Client: The target is a bacterial PilT domain protein: MRYLLDTHALLWWLNDHPDLSSAARELIIDEKNDIYVSAASAWEIATKHKKGKLPTAISVLPNFSEVVQENGFADLPITSAHMVRSVLLPGIHQDPFDRILAAQAIIEDMALISIDEKMAPLGVITRW

The starting design is a 79-residue minibinder: MLKRLKGQGRVMIRSLEAMLEYKIPSEKYRKAYDKLIDAFLKELDEAVEKGEVDKIYDIFKRLREAIENVPTEEELENQ

Structure prediction before any mutation:
């Protein structure tokens, strides 16, 4: 199965954080699953770190692509189609990073690993 | 499984290094932790190579504890 990680799921996996659900952990750890990490997540992490909100992000930011590959994940680049769709999705006032992730999951036929119940009404399949 | 756990462990070791640099800016005091970092790296690599999943999770527990308990440089000076 092909899964896209939301940014919280990625960070919780990387730090073995207890807030990552058992079901999400089982999906991520199973190497039969293709796990993707979006460039949008890299941007979100870098943005929050620059604002002083993620001080330990320095452990991943200088070598983000290497971190993705070490975990057996695949980079998912952002296309113009992803960006246009992210704006056109129903609903307003949602986090732009989340809208980009939802658009990518829909276009690329991936399920999104996310705790956020607000993602499913956008038409993306979520798992938690 | 083992590739995913190896990657997770490697990031946690980098997080420990980052916390050490954050809390102990002086390299003189921080240098005492070089053997600890090397030990975690070696232990993780060996457990992954041998497929010892229970040992990998024990390493993770010890890494979380180490990160939480990094002393400040001031605390080290007061020993």
């Amino acid at each position: 199965m092909r899964y896209l990680l939301d940014t919280h799921a990625l960070l919780w996996w990387l730090n073995d954080h207890p807030d990552l659900s058992s079901a999400a952990r089982e999906l991520i750890i199973d190497e039969k699953n293709d796990i993707y990490v979006s460039a949008a997540s890299a941007w979100e992490i870098a943005t929050k770190h620059k604002k002083g909100k993620l001080p330990t992000a320095i452990s991943v930011l200088p070598n983000f692509s290497e971190v993705v590959q070490e975990n057996g994940f695949a980079d998912l680049p952002i296309t113009s189609a992803h960006m246009v769709r992210s704006v056109l999705l129903p609903g307003i006032h949602q986090d732009p990073f989340d809208r980009i992730l939802a658009a990518q999951a829909i276009i690329e036929d991936m399920a999104l690993i996310s705790i956020d119940e607000k993602m499913a009404p956008l038409g993306v399949i979520t798992r938690w | 499984m083992l590739k995913r756990l190896k990657g997770q462990g490697r990031v946690m070791i980098r997080s420990l290094e980052a916390m050490l640099e954050y809390k102990i800016p002086s390299e003189k005091y921080r240098k005492a932790y070089d053997k600890l970092i090397d030990a975690f790296l070696k232990e993780l690599d060996e457990a992954v190579e041998k497929g010892e999943v229970d040992k990998i999770y024990d390493i993770f527990k010890r890494l979380r504890e180490a990160i939480e308990n990094v002393p400040t440089e001031e605390e080290l000076e007061n020993q």

How does it sit?

Consultant: All structures and binding outcomes here are computed estimates, not measurements. The binder leans mainly on helix 1. Its first residues gather around target Ile29 and Glu31, Gln8 meets target Trp13, and Ser15 hydrogen-bonds to target Ser59. Helix 3 reaches the target loop carrying Asp16.

Client: Binder Arg64, on helix 3, forms a salt bridge with that aspartate. Does Arg64Tyr retain, exceed or fall short of the starting design's binding?

Consultant: It falls short in the prediction. No reliable pose emerges, so blaming the missing salt bridge is only an inference. The start remains our working design, which changes only when a mutation improves on it.

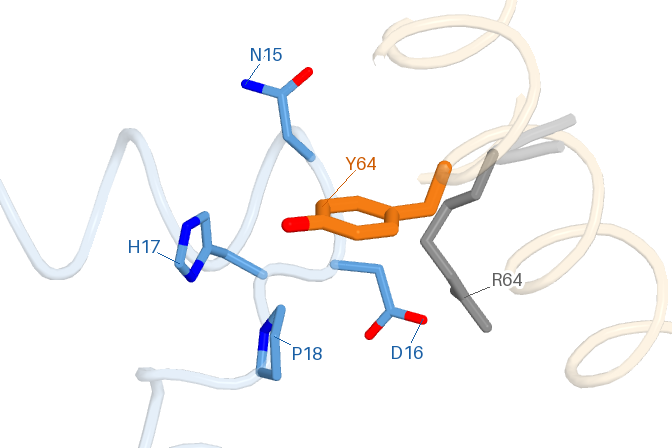
Arg64Tyr near target Asn15, Asp16, His17 and Pro18, with the old side chain gray, the new one orange and target residues blue. Here and below, any dashes link polar atoms that lie close in one sampled model; the text counts only contacts that most of the models share.

Client: Binder Arg14, on helix 1, touches target Ser59 and pairs with Glu66 and Glu70. Does Arg14Asn make the binder less effective?

Consultant: No, it is predicted to be about equally effective. Asparagine only grazes Ser59, and binder Arg4 loses a hydrogen bond to target Asn71. The salt bridges seem dispensable in this design.

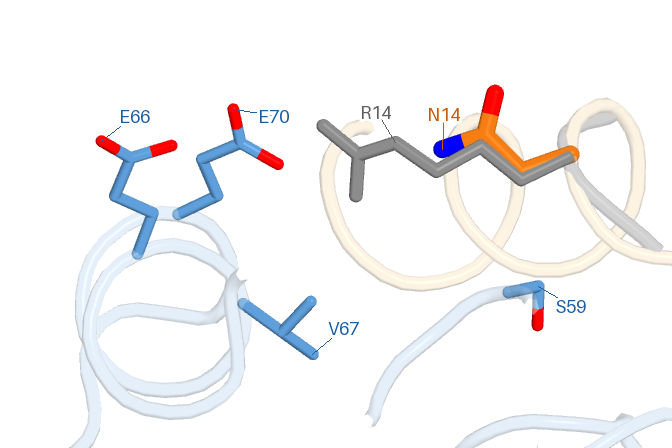
Arg14Asn beside target Ser59, Glu66, Val67 and Glu70.

Client: Binder Lys3 rests against target Gly72, and its backbone hydrogen-bonds to Glu31. Suppose Lys3Glu were present. Would this be a poorer binder?

Consultant: No, it is expected to be about as good. The Gly72 contact goes, while binder Ala18 gains one with target Ser59. The backbone bond survives, which may be why reversing the charge is tolerated.

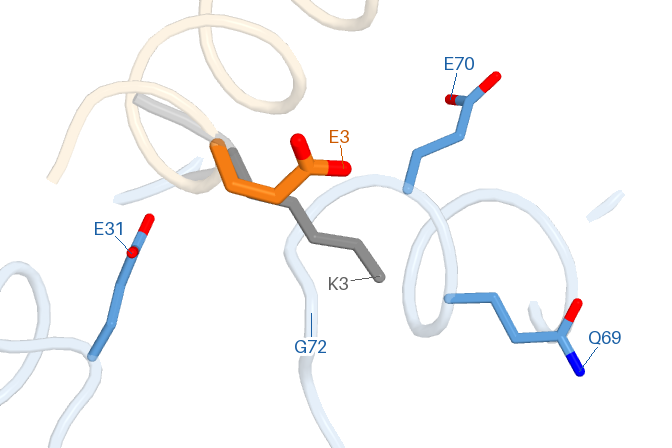
Lys3Glu with target Glu31, Gln69, Glu70 and Gly72.

Client: Binder Met12, midway along helix 1, lies against target Asn15 and Asp16. Does Met12Glu strengthen binding?

Consultant: No, predicted binding gets weaker. Glutamate merely brushes target Leu14, Asn15 and Asp16. It probably gives up useful packing while bringing a negative charge close to the aspartate.

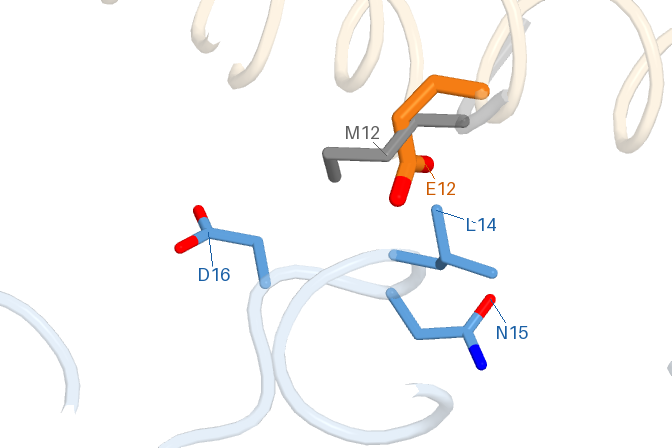
Met12Glu beside target Leu14, Asn15 and Asp16.

Client: Binder Arg4 nestles among target Trp13, Ile29, Glu31 and Phe73, hydrogen-bonding to the backbone of Ile28, Asn33, Asn71 and Gly72. How does Arg4Asn compare with the working design?

Consultant: Its computed binding falls short, and its placement on the target is uncertain. Arginine offers a long stem for packing and a tip that can bond to several backbone carbonyls. Asparagine is probably too short to do both.

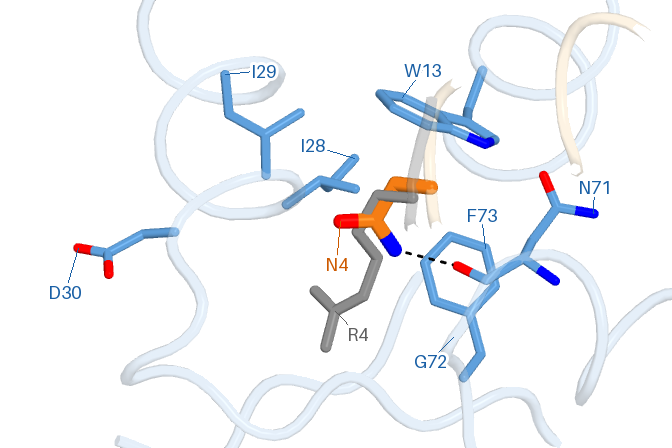
Arg4Asn amid target Trp13, Ile28, Ile29, Asn71, Gly72 and Phe73.

Client: Binder Met1, just before helix 1, touches target Ile29 and bonds through its backbone to Glu31. Does Met1Arg make the binder less effective?

Consultant: No, it is modelled as equally effective. Arginine keeps both contacts, although binder Lys3 leaves target Gly72. Its long stem can apparently stand in for methionine.

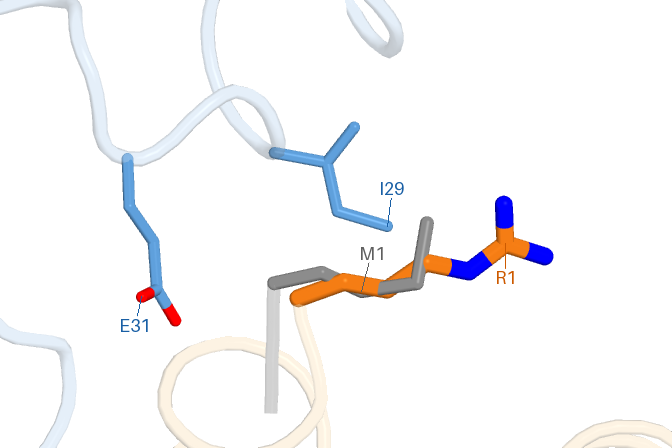
Met1Arg with target Ile29 and Glu31.

Client: Binder Leu2 also makes a backbone hydrogen bond to target Glu31. Would Leu2His give a poorer binder?

Consultant: No, predicted binding is about as good as before. Histidine only skims Glu31, which suggests that neither the leucine nor that particular bond is essential.

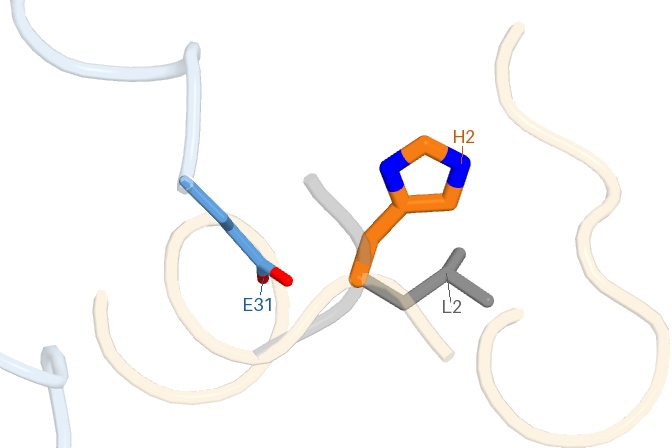
Leu2His beside target Glu31.

Client: Binder Tyr57, on helix 3, hardly reaches target Ile29. Does Tyr57Arg strengthen binding?

Consultant: Yes, it strengthens predicted binding and joins the working design. Arginine also just grazes Ile29. Elsewhere, binder Arg14 gains a hydrogen bond to the backbone of target Ser59, while binder Gln8 and Val11 lose their packing against target Asp16 and Val67, respectively. These contacts don't clearly explain the gain.

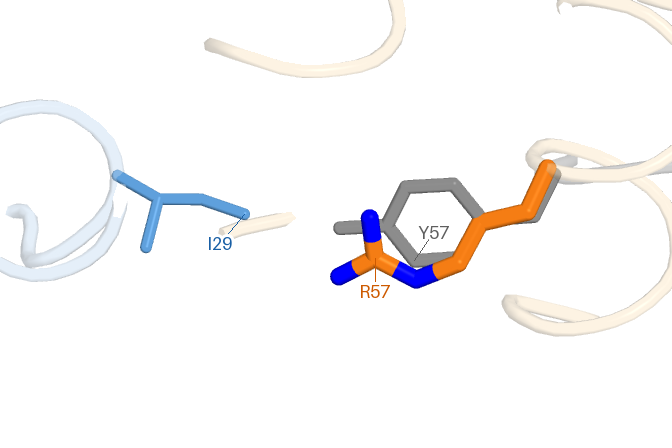
Tyr57Arg near target Ile29.

Client: Binder Val11, on helix 1, sits against target Leu14. Does Val11Leu match, exceed or fall short of the new working design?

Consultant: It falls far short in predicted binding. Leucine touches both Leu14 and Val67 on the target, so extra contact is no guarantee of improvement. Its longer, differently branched side chain may keep the helix from seating well.

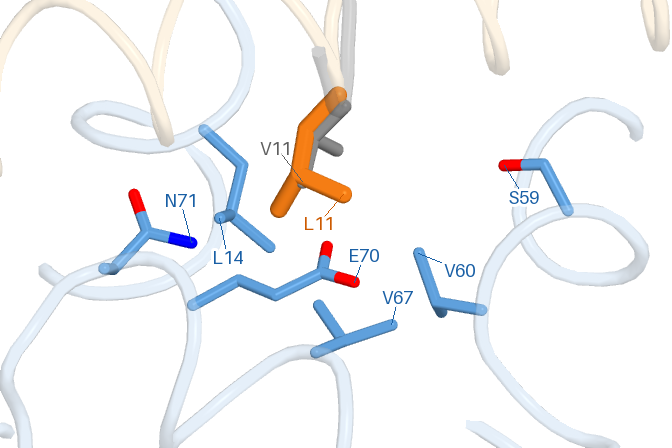
Val11Leu among target Leu14, Ser59, Val60 and Val67.

Client: Binder Arg14 now touches target Ser59, bonds to its backbone and pairs with Glu70. Does Arg14Asn make this version less effective?

Consultant: Yes, this time it is predicted to be less effective. Asparagine again barely reaches Ser59. Arginine's reach and charge seem to matter more with Arg57 present, so a mutation tolerated in one design can cost something in another.

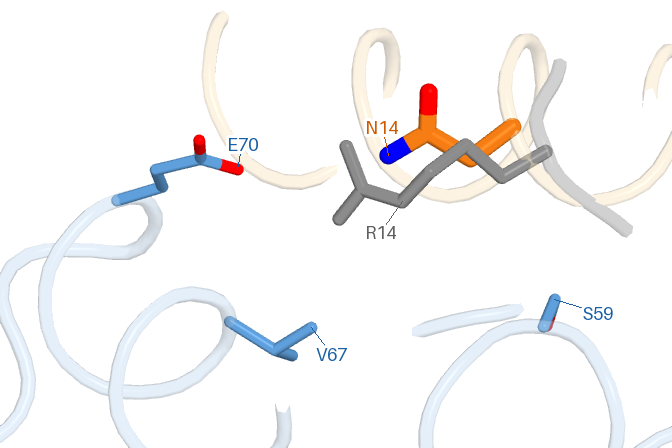
Arg14Asn with target Ser59, Val67 and Glu70.

Client: Binder Gln8 lies against target Trp13 and hydrogen-bonds to its backbone, while its own backbone bonds to target Asn71. With Gln8Lys, would the binder be poorer?

Consultant: No, it is expected to bind about as well. Lysine keeps the Asn71 bond, touches target Trp13, Leu14 and Asp16, and forms a salt bridge with Asp16. Binder Val11 also regains target Val67. Losing the Trp13 hydrogen bond and approaching the target's positive Arg25 may cancel any benefit.

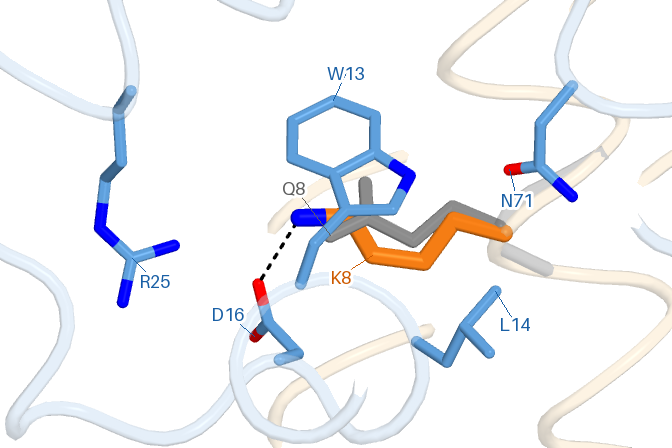
Gln8Lys amid target Trp13, Leu14, Asp16, Arg25 and Asn71.

Client: Binder Ala18, further along helix 1, lightly brushes target Pro55, Thr56, Ile58 and Ser59. Does Ala18Leu strengthen binding?

Consultant: No, modelled binding weakens. Leucine settles against Ile58 and Ser59, and binder Val11 reaches target Val67. However, binder Ser15 and Met19 leave target Thr56, and Arg14 loses its bond to the Ser59 backbone. The added bulk may shift the helix.

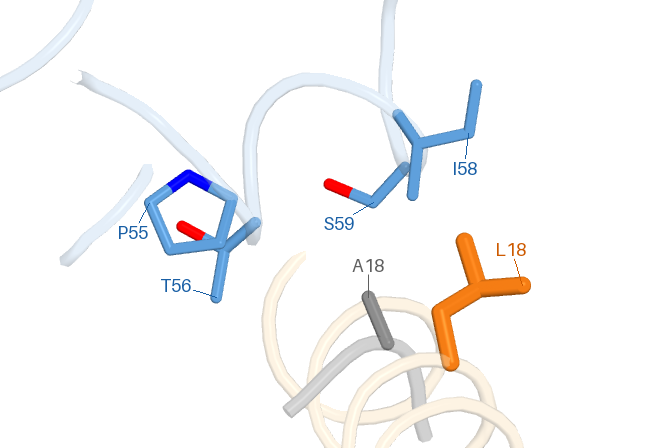
Ala18Leu beside target Pro55, Thr56, Ile58 and Ser59.

Client: A turn later, binder Tyr22 leans on target Pro55. Does Tyr22Arg retain the working design's binding, exceed it or fall short?

Consultant: It retains it in the prediction, though arginine finds no lasting target contact. Binder Gln8 and Val11 regain target Asp16 and Val67. The same Thr56 and Ser59 contacts disappear as with Ala18Leu, so those losses alone probably don't explain that design's setback.

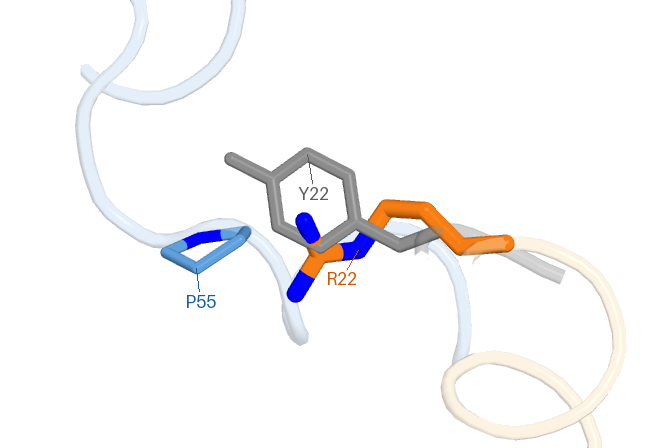
Tyr22Arg near target Pro55.

Client: Binder Phe60, on helix 3, presses against target Asp16. Does Phe60Ala make the binder less effective?

Consultant: No, it is predicted to be more effective, and the working design takes it on. Alanine still touches Asp16. Binder Arg4, Gln8 and Arg64 gain packing against target Ile35, Asp16 and Pro18, respectively, while Arg14 loses its bond to the Ser59 backbone. Removing the bulky ring may let the target loop settle closer.

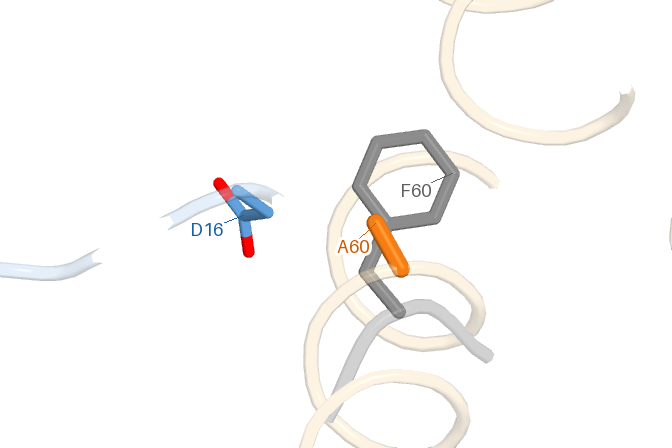
Phe60Ala beside target Asp16.

Client: Binder Arg64 now forms a salt bridge with target Asp16, bonds to its backbone and touches Pro18. Suppose Arg64Tyr were present here. Would the binder be poorer?

Consultant: No, it is predicted to be better, and the mutation is carried forward. Tyrosine gives up the Asp16 bonds and lies against target Asn15, His17 and Pro18. The same mutation hurts the starting design, so context matters. Ala60 plausibly makes room for the ring, though Arg57 also differs from the start and could contribute.

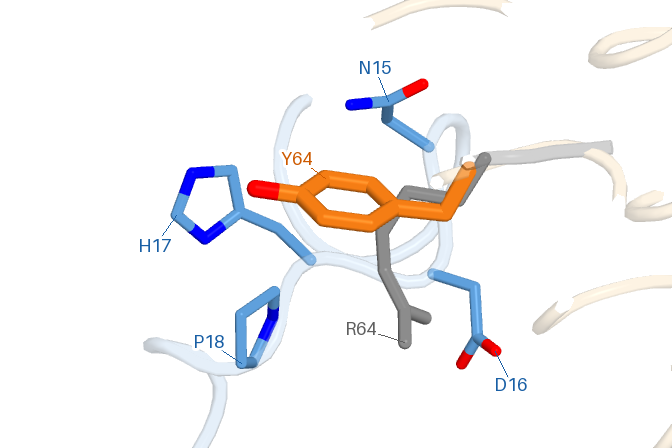
Arg64Tyr with target Asn15, Asp16, His17 and Pro18.

Client: Binder Val11 still rests on target Leu14. Does Val11Phe strengthen binding?

Consultant: No, computed binding gets weaker. The ring contacts target Leu14, Ser59, Val60 and Val67, but binder Ser15 and Met19 lose target Thr56, and Tyr22 loses target Pro55. As with leucine, a larger side chain seems to unseat helix 1.

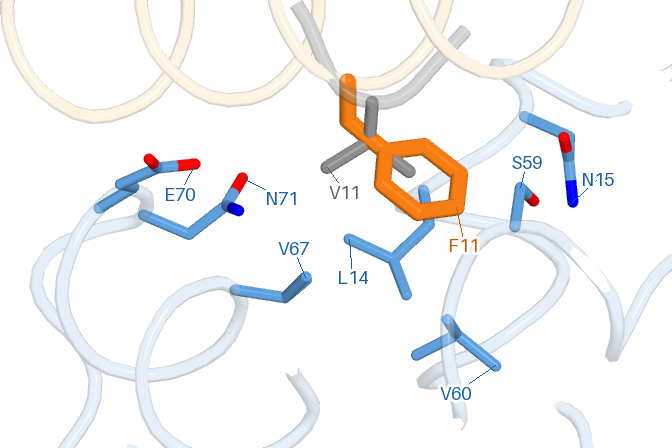
Val11Phe among target Leu14, Ser59, Val60 and Val67.

Client: Which design comes out best overall?

Consultant: The one combining Tyr57Arg, Phe60Ala and Arg64Tyr: MLKRLKGQGRVMIRSLEAMLEYKIPSEKYRKAYDKLIDAFLKELDEAVEKGEVDKIRDIAKRLYEAIENVPTEEELENQ

It is predicted to bind far better than the start, with a confidently modelled interface. All three mutations lie on helix 3, and in this complex binder Arg57 forms a salt bridge with target Glu26.

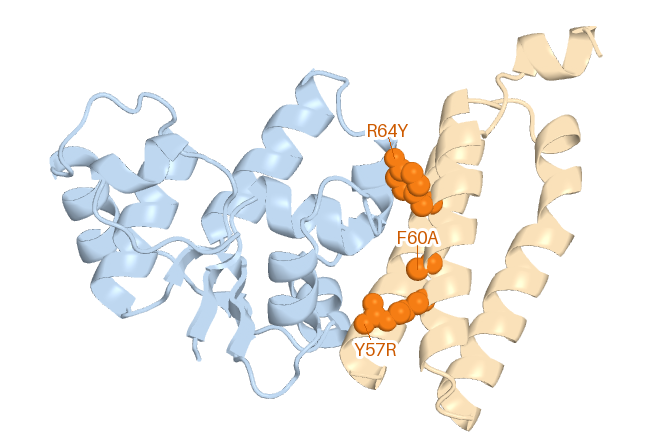
The whole final complex, with the target pale blue, the binder pale orange and the side chains that differ from the start as orange spheres.

Client: So what does this target want from a binder?

Consultant: On helix 1, the predictions favor Arg4 reaching the target backbone around Ile28 and Gly72, compact Val11 against target Leu14, and uncharged Met12 over target Asn15 and Asp16. Once Arg57 is present, they also favor keeping Arg14 opposite target Glu70. Binder positions 1, 2, 3, 8 and 22 each tolerate the one replacement tried.

On helix 3, they favor arginine at 57 near target Glu26, a small side chain at 60 beside target Asp16 and, with those in place, tyrosine at 64 against target His17 and Pro18. They argue against shortening binder residue 4 to asparagine, putting an acid at 12, or adding bulk at 11 or 18.